# Designing a minibinder against a DUF6848 protein

The target was a DUF6848 domain-containing protein from Eubacteriales.

Target sequence: MKKKYTGNGQKIYTITNTVAVDDDTEEEFTFLFRKPKPASYDRYVKTISNSASKASKTFAFDNIIDEQRDELKDTLEEYPAMAISLADKLLRMLGLADTTSVKKL

Starting binder sequence: SELEKKIEGMSFLEGLKFMVETLEEGDIDTLIEALDHFKDHPLLKRKYKYIKAYVKKLAEADPDSKEAGNLFLVIKPTLQNLIKKAKRQQ

Here is the predicted structure of the unmutated complex.
């Protein structure tokens, strides 16, 4: 009997990063993350001044779904700067915005 | 078998579309057979081991679980992106 999959990753966020391999070729990476908890965010903030690279990598591994830890590890070995992109997108889940408006009355 | 002969007759693009169909139907054994047939294709070979691991875990998971939902949301977009890449190479 064929299975029908109805469970989904509610409160799971999809992050897709595209890496240019050459001028005409791109490779896409799709990772699923939980929304970071306050403790994970606090750790990121406390450690980023020491090493942005290590802080970003740790932040990503704190929040990746368990099923993708191996793929994330291998990807960051090949494309280490992706950790910074992933951390930025995780911060956006916590309220980081590109633009903030303040109106004076 | 008839399934093996059917898969052997598919192009890579046809195979990817077939994989998405079998995933959506929950026919995991057929999905694995199609995936294995194309495992050395240049567009798939880097991702093959991860997709296969995800598909195997999906087969073992409770269909209503959070884990099954997560795995489905990883596998399907990955195959769909490969379909887009395969179309560009035609």
């Amino acid at each position: 009997m064929k299975k029908k999959y109805t469970g989904n990753g509610q409160k799971i966020y999809t992050i897709t990063n595209t890496v240019a391999v050459d001028d005409d070729t791109e490779e896409e990476f799709t990772f699923l993350f939980r929304k970071p908890k306050p403790a994970s965010y606090d750790r990121y903030v406390k450690t980023i001044s020491n090493s942005a690279s290590k802080a970003s990598k740790t932040f990503a591994f704190d929040n990746i779904i368990d099923e993708q830890r191996d793929e994330l590890k291998d990807t960051l070995e090949e494309y280490p700067a992706m950790a910074i992109s992933l951390a930025d997108k995780l911060l956006r889940m916590l309220g980081l915005a590109d633009t903030t408006s303040v109106k004076k009355l | 078998s008839e399934l093996e002969k059917k898969i052997e007759g598919m192009s890579f693009l046809e195979g990817l579309k077939f994989m998405v169909e079998t995933l959506e139907e929950g026919d995991i054994d057929t999905l694995i057979e199609a995936l294995d047939h194309f495992k050395d294709h240049p567009l798939l070979k880097r991702k093959y081991k991860y997709i296969k691991a995800y598909v195997k875990k999906l087969a073992e998971a409770d269909p209503d679980s959070k884990e099954a939902g997560n795995l489905f949301l990883v596998i399907k977009p990955t195959l769909q992106n490969l379909i887009k890449k395969a179309k560009r190479q035609q």

All structures and binding outcomes here were computed predictions, untested by experiment.

## K47S and Y54F

K47S with Y54F was predicted to be strongly deleterious. In the starting binder, Lys47 formed a salt bridge with target Glu27 and a hydrogen bond to the Glu28 backbone, while binder Tyr54 hydrogen-bonded to target Glu71. Serine lacks the charge and phenylalanine the hydroxyl, so either helix 4 mutation could have mattered. The variant could not be placed reliably, and the starting design stayed.

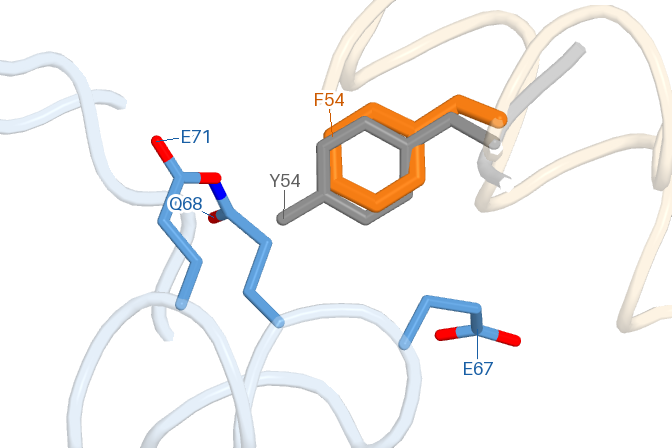
Y54F beside target Glu67, Gln68 and Glu71, with the old side chain gray, the new one orange and target residues blue. Only one of the repeated predictions is pictured each time, with dashes for its possible hydrogen bonds; some don't hold up in repeat predictions, and the text doesn't count them.

## E25Q and Y54N

Pairing E25Q with Y54N made binding far less likely, by the model, and neither was kept. Binder Glu25, in helix 2, had formed a salt bridge with target Lys2, and the binder's Tyr54 had rested against target Gln68. Losing the charge or the ring might explain the result, but there was no trustworthy complex to inspect.

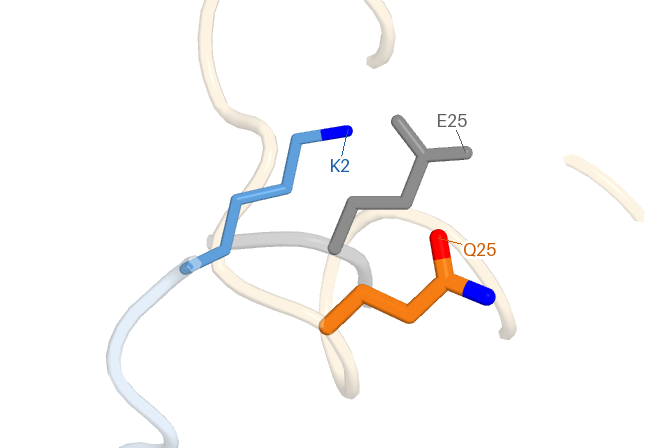
E25Q shown with target Lys2.

## Y50H and D64N

Y50H and D64N together were predicted to be beneficial. On helix 4, histidine did what tyrosine had done, lying against target Glu71 and Asp74 and hydrogen-bonding to the latter. The binder's loop residue 64 lost its hydrogen bond to target Thr6, while its Tyr54 gained packing against target Glu71. Shedding a negative charge may have suited this acidic target. This variant became the best design so far.

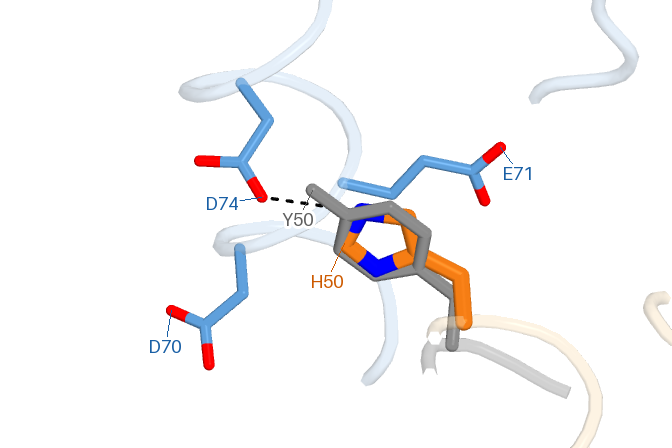
Y50H among target Asp70, Glu71 and Asp74.

## E25A, D29L and A61T

The variant carrying E25A, D29L and A61T was less likely to bind, by the model, and was dropped. All three positions had only grazed the target's N-terminus. Afterwards, positions 25 and 61 still did, Leu29 had no lasting contact, and binder Leu73 gained packing against target Leu32. These contacts did not explain the decline.

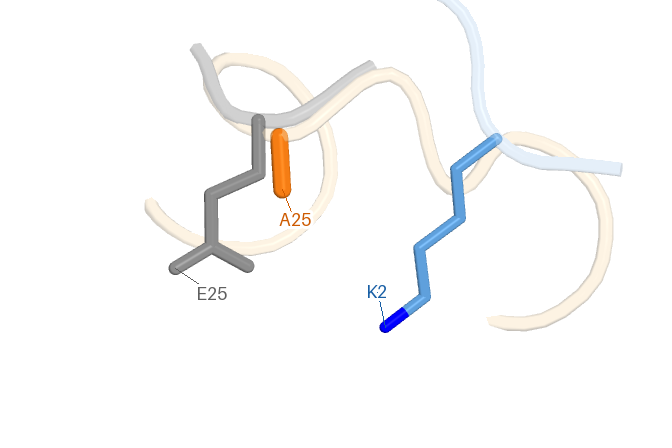
E25A next to target Lys2.

## E67D and K85V

The prediction for E67D with K85V, both in helix 5, was deleterious. Binder Glu67 had packed against the target's own Glu67, and the shorter aspartate lost that packing while keeping the like charges close. Valine gave up the lysine's hydrogen bond to the backbone of target Glu26. The two effects could not be separated, and both mutations were left behind.

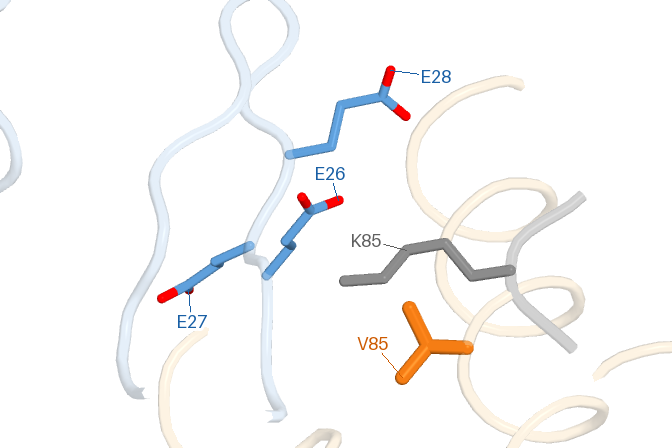
K85V alongside target Glu26, Glu27 and Glu28.

## L23M, Y54R and N70E

Combining L23M, Y54R and N70E was predicted to be strongly deleterious, and yielded no dependable binding geometry. Binder Leu23 had only brushed target Tyr5, but Asn70, on helix 5, had hydrogen-bonded to target Asn8 and Glu67. A glutamate there might have repelled that acidic neighbour, and replacing the binder's Tyr54 ring was again a suspect. None was retained.

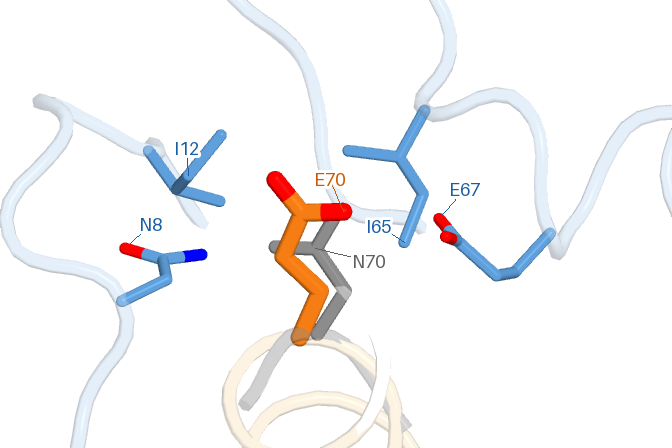
N70E, with the variant laid onto the earlier design's pose, near target Asn8, Ile12, Ile65 and Glu67.

## G69S and P77V

With G69S and P77V, the design became more likely to bind, by the model. Ser69 made a hydrogen bond to target Asn8, which glycine had hardly reached, while Val77 only skimmed target Thr14 and Thr30. Binder Leu73 settled against target Ile12 and Leu32, although binder Tyr54 lost its packing with target Gln68. Glycine and proline both tend to destabilize helices, so replacing them may also have steadied helix 5. Both mutations were carried forward.

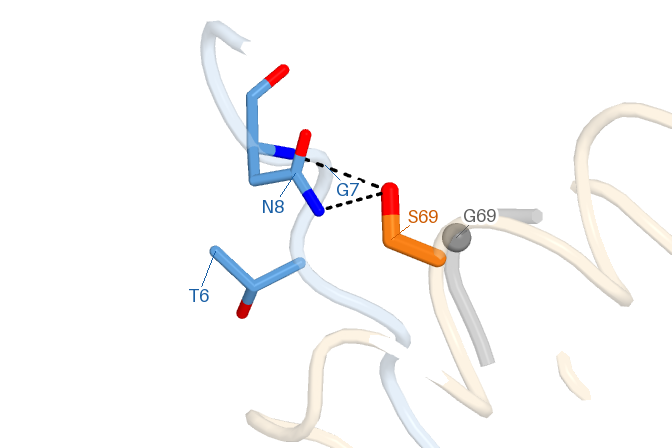
G69S by target Thr6, Gly7 and Asn8.

## A53S, K66E and F72M

A53S, K66E and F72M were predicted to be beneficial as a group. The clearest local change was at binder position 66, where lysine had made only glancing contact. Glutamate lay against target Gly9 and hydrogen-bonded to the Gln10 backbone, as suits a carboxylate beside a loop's exposed amides. Met72 preserved packing with target Tyr5, and Ser53 made no regular contact.

Elsewhere, salt bridges formed from binder Glu25 to target Lys2 and from binder Lys49 to target Asp74, and binder Tyr54 regained target Gln68. No mutation could be credited alone, and all three joined the best design so far.

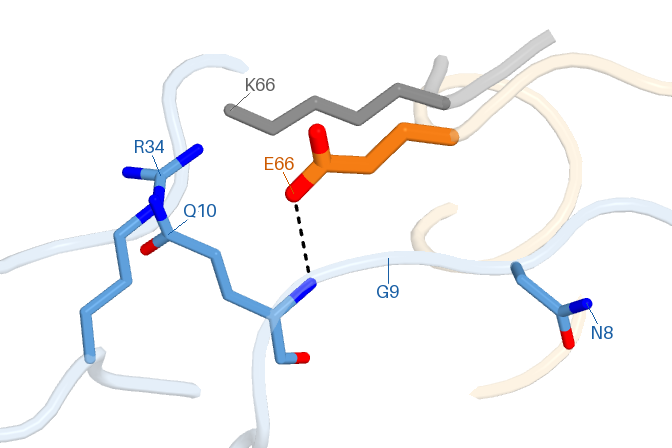
K66E with target Asn8, Gly9, Gln10 and Arg34.

## D27E and R46V

D27E plus R46V lowered the modelled likelihood of binding and was set aside. Either acid at loop position 27 packed against target Lys2. On helix 4, however, Arg46 had formed salt bridges with target Glu27 and Glu78, and valine retained only packing against that Glu27. The missing positive charge was a plausible cause, although the binder's Glu25, Tyr54 and Pro63 also lost contacts.

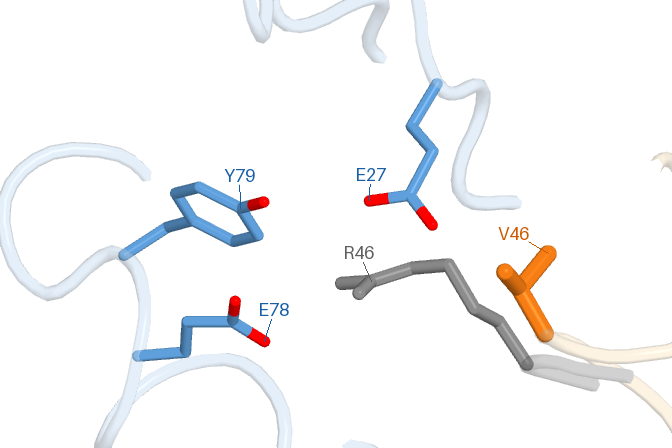
R46V near target Glu27, Glu78 and Tyr79.

## R46Y and M72Y

Introducing two tyrosines, R46Y and M72Y, was predicted to be deleterious. Tyr46 scarcely reached target Glu27 and could not replace the arginine's salt bridges. Tyr72 lost the methionine's contact with target Tyr5, and binder Ile28 came away from that ring too. Lost charge, a poor fit for the hydroxyl at position 72, or both may have been responsible. Neither tyrosine stayed.

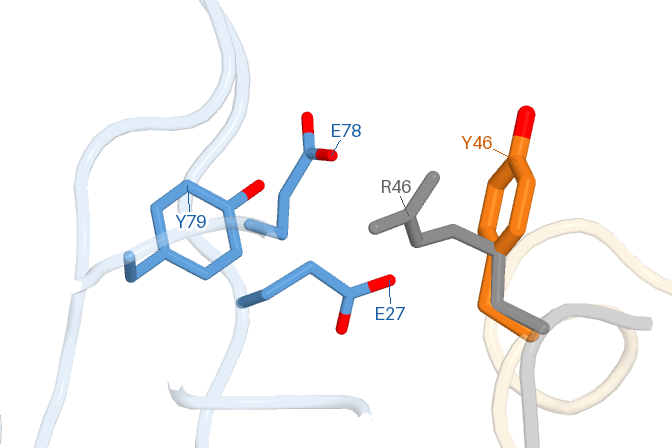
R46Y shown with target Glu27, Glu78 and Tyr79.

## K47Y and L58Y

By the model, K47Y with L58Y was far less likely to bind, so the pair was discarded. Tyr47 still hydrogen-bonded to the backbone of target Glu28, but the salt bridge to Glu27 was gone. Tyr58 lost the leucine's packing against target Tyr5. The binder shifted, and its residues 25 to 27 lost their hold on target Lys2 and Lys3, suggesting that the original arrangement could not accommodate one or both rings.

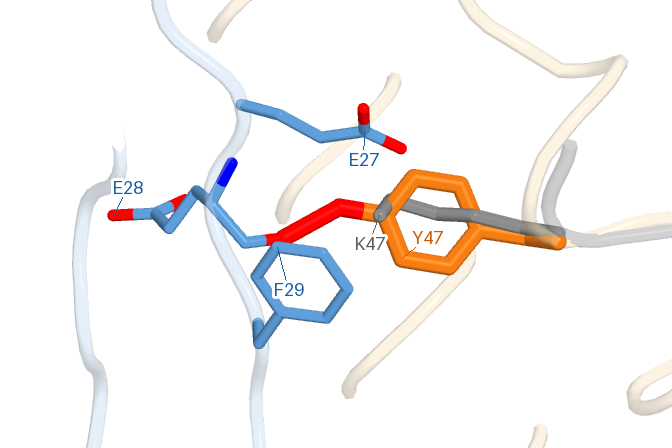
K47Y beside target Glu27, Glu28 and Phe29.

## K56V and V74A

K56V and V74A raised the modelled likelihood of binding. Position 56 had no persistent target contact before or after. On helix 5, Val74 had packed against target Gln68, whereas alanine only brushed Gln68 and Leu32. Meanwhile, binder Lys47 gained packing against target Glu27. Perhaps the smaller side chain let neighbouring surfaces settle, though the contacts did not establish that. Both mutations entered the best design so far.

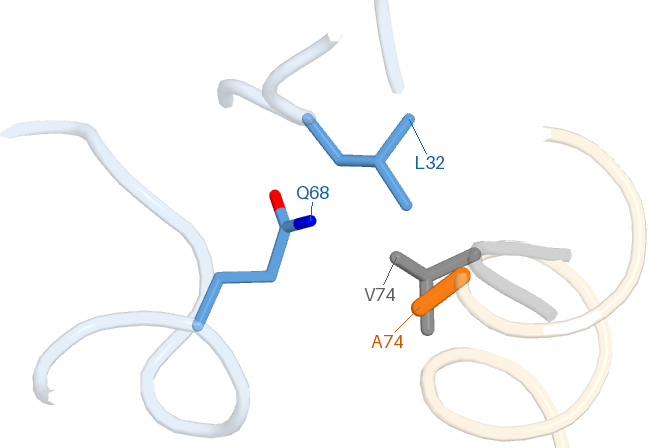
V74A with target Leu32 and Gln68.

## R46V and L71K

R46V, this time with L71K, was predicted to be strongly deleterious and was not adopted. Lys71 kept the leucine's packing against target Glu67 and added a salt bridge to it. But Val46 lost touch with the target, and binder Lys47 abandoned target Glu27 and Glu28 for Glu71. New charge pairs apparently did not compensate for releasing that target strand.

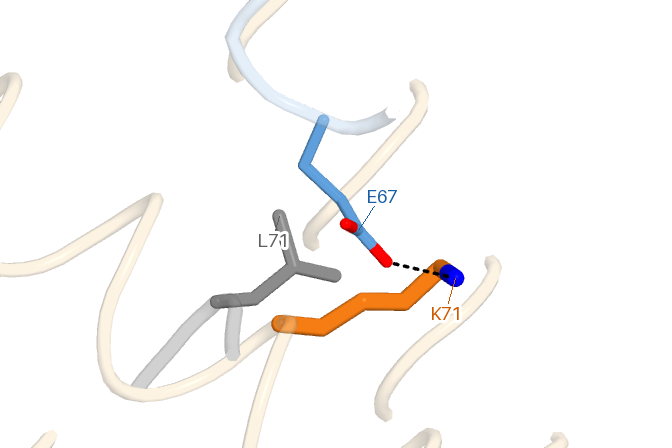
L71K next to target Glu67.

## A74Y and R88G

A74Y and R88G left the design far less likely to bind, by the model. Tyr74 packed against target Thr30, Leu32 and Gln68, while Gly88 gave up only a faint contact with target Glu28. Yet binder Lys47 and Lys49 lost their salt bridges to target Glu27 and Asp74, respectively. The bulky ring may have gained local contact at the expense of the wider fit. The pair was dropped.

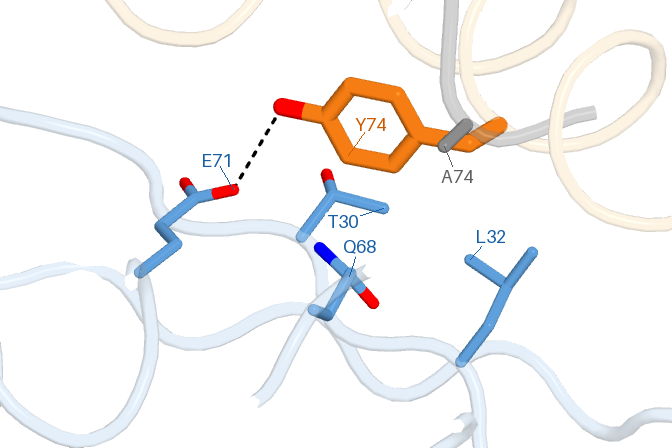
A74Y among target Thr30, Leu32, Gln68 and Glu71.

## R46K and K85M

R46K with K85M was predicted to be neutral, and the best design so far stood. Lys46 preserved the salt bridge to target Glu27, consistent with charge being what mattered there. Met85 lost the hydrogen bond to the target's Glu26 backbone. That bond was either dispensable or offset, perhaps by a new salt bridge from binder Lys84 to target Glu28.

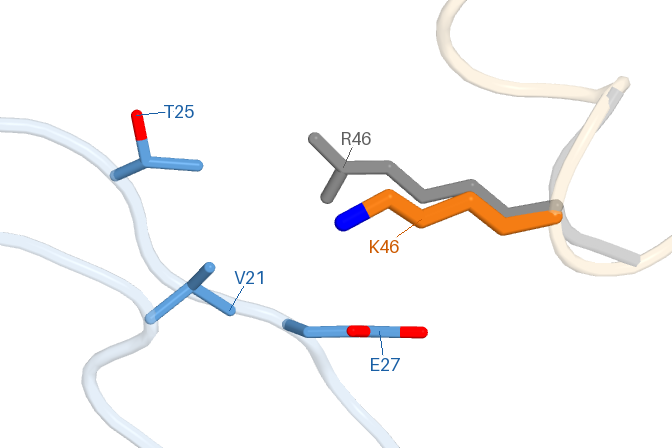
R46K near target Val21, Thr25 and Glu27.

## K47R and M72F

For K47R with the reversion M72F, the prediction was strongly deleterious, and neither was kept. Arg47 retained the hydrogen bond to the target's Glu28 backbone but paired with Glu71 instead of Glu27. Phe72 still packed against target Tyr5, while binder Glu66 left target Gly9 and Gln10 for Arg34. Because earlier designs had tolerated phenylalanine, suspicion fell more on arginine, which offered the same charge as lysine in a different shape.

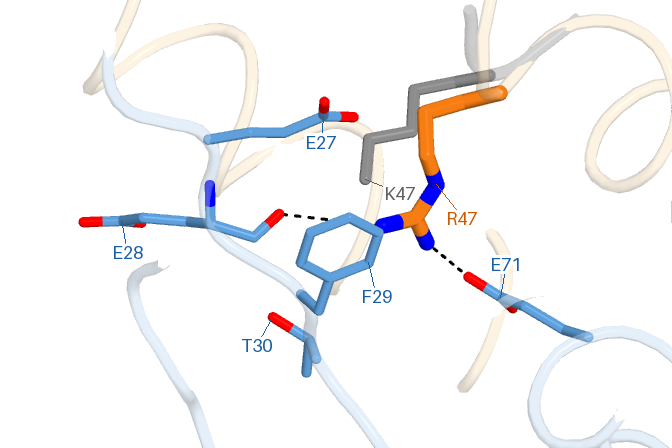
K47R with target Glu27, Glu28, Phe29, Thr30 and Glu71.

## E67K and K84E

The charge reversals E67K and K84E left binding about as likely as before, by the model, and were not carried forward. Binder Lys67 kept the packing against target Glu67 and removed the like-charge pairing, while position 84 had no stable contact either way. Relieving that repulsion may have mattered little, unless K84E masked a gain.

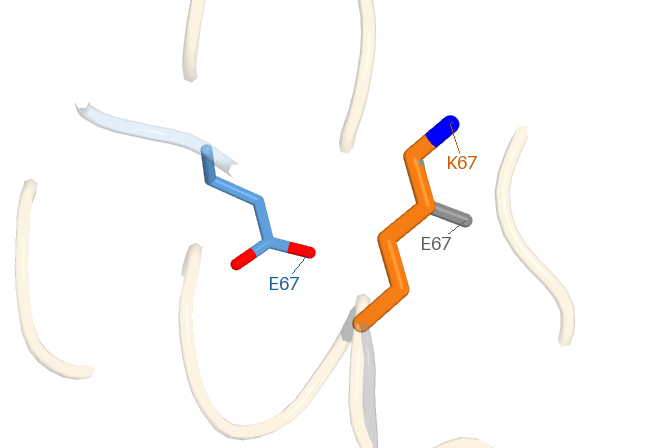
The binder's E67K beside the target's Glu67.

## K49Y and P63D

K49Y and P63D were predicted to be deleterious together. Tyr49 lost the salt bridge to target Asp74. In the binder's loop, Pro63 had rested against target Tyr5 and made backbone hydrogen bonds with Thr6 and Gly7. Aspartate exchanged these for a salt bridge to target Lys3, and binder Ile28 also lost target Tyr5. Proline's rigidity may have kept the two loops aligned. Both mutations were rejected.

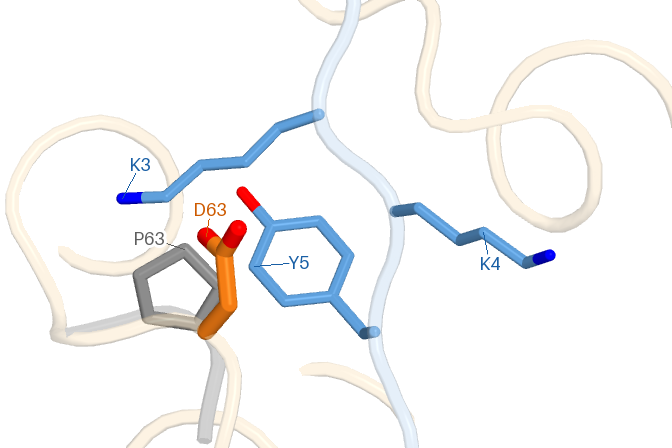
P63D by target Lys3, Lys4 and Tyr5.

## E60K and K85R

The predicted effect of E60K with K85R was neutral. Neither residue at position 60 engaged the target steadily, and Arg85 reproduced the lysine's hydrogen bond to the backbone of target Glu26, as another long donor might. Binder Val77 gained packing against target Leu32, but the best design so far remained unchanged.

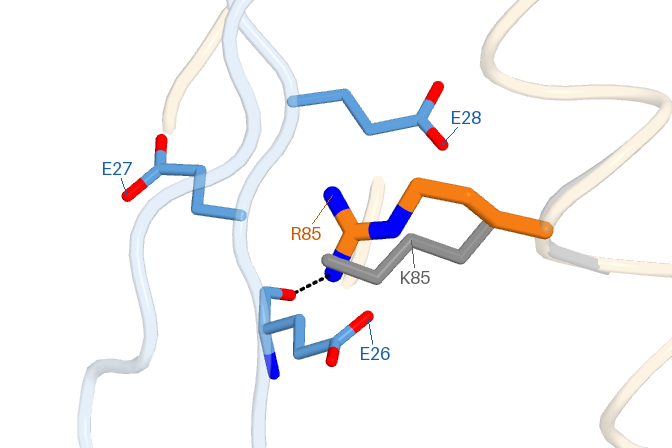
K85R alongside target Glu26, Glu27 and Glu28.

## The resulting design

The best design overall carried Y50H, A53S, K56V, D64N, K66E, G69S, F72M, V74A and P77V. By the model, it was far more likely to bind than the starting design, and its interface was predicted with confidence.

Final binder sequence: SELEKKIEGMSFLEGLKFMVETLEEGDIDTLIEALDHFKDHPLLKRKYKHIKSYVVKLAEADPNSEEASNLMLAIKVTLQNLIKKAKRQQ

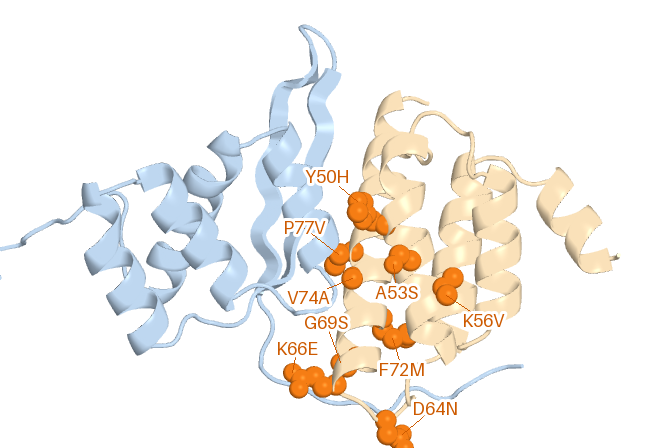
The whole final complex, with the target pale blue, the binder pale orange and side chains that differ from the start as orange spheres.

## What this target wants from a binder

Mutations always came in groups, so these preferences are inferences. On binder helix 4, the predictions favored positive charge facing target Glu27: arginine or lysine at 46, and specifically lysine at 47. Against the target's acidic helix, they favored Lys49 and His50 at target Asp74, and Tyr54 offering both a ring and a hydroxyl near target Gln68 and Glu71.

Around target Tyr5, they favored a nonpolar cluster of binder Ile28, Leu58, Pro63, Ala68 and Met72. Nearby, binder Gly26, Pro63 and Glu66 hydrogen-bonded to the backbone of the target's N-terminal loop. Along helix 5, they favored replacing glycine at 69 and proline at 77, keeping Leu73 against target Ile12 and Leu32, and leaving position 74 small. Position 85 tolerated methionine or arginine, and position 67 tolerated either charge on a long side chain.

The changes to avoid, by these predictions, were replacing binder Lys47 or Tyr54, removing the charge at 46, and putting tyrosine at 58, 72 or 74. New contacts generally did not pay off when the binder lost its grip on target Glu27 or Tyr5.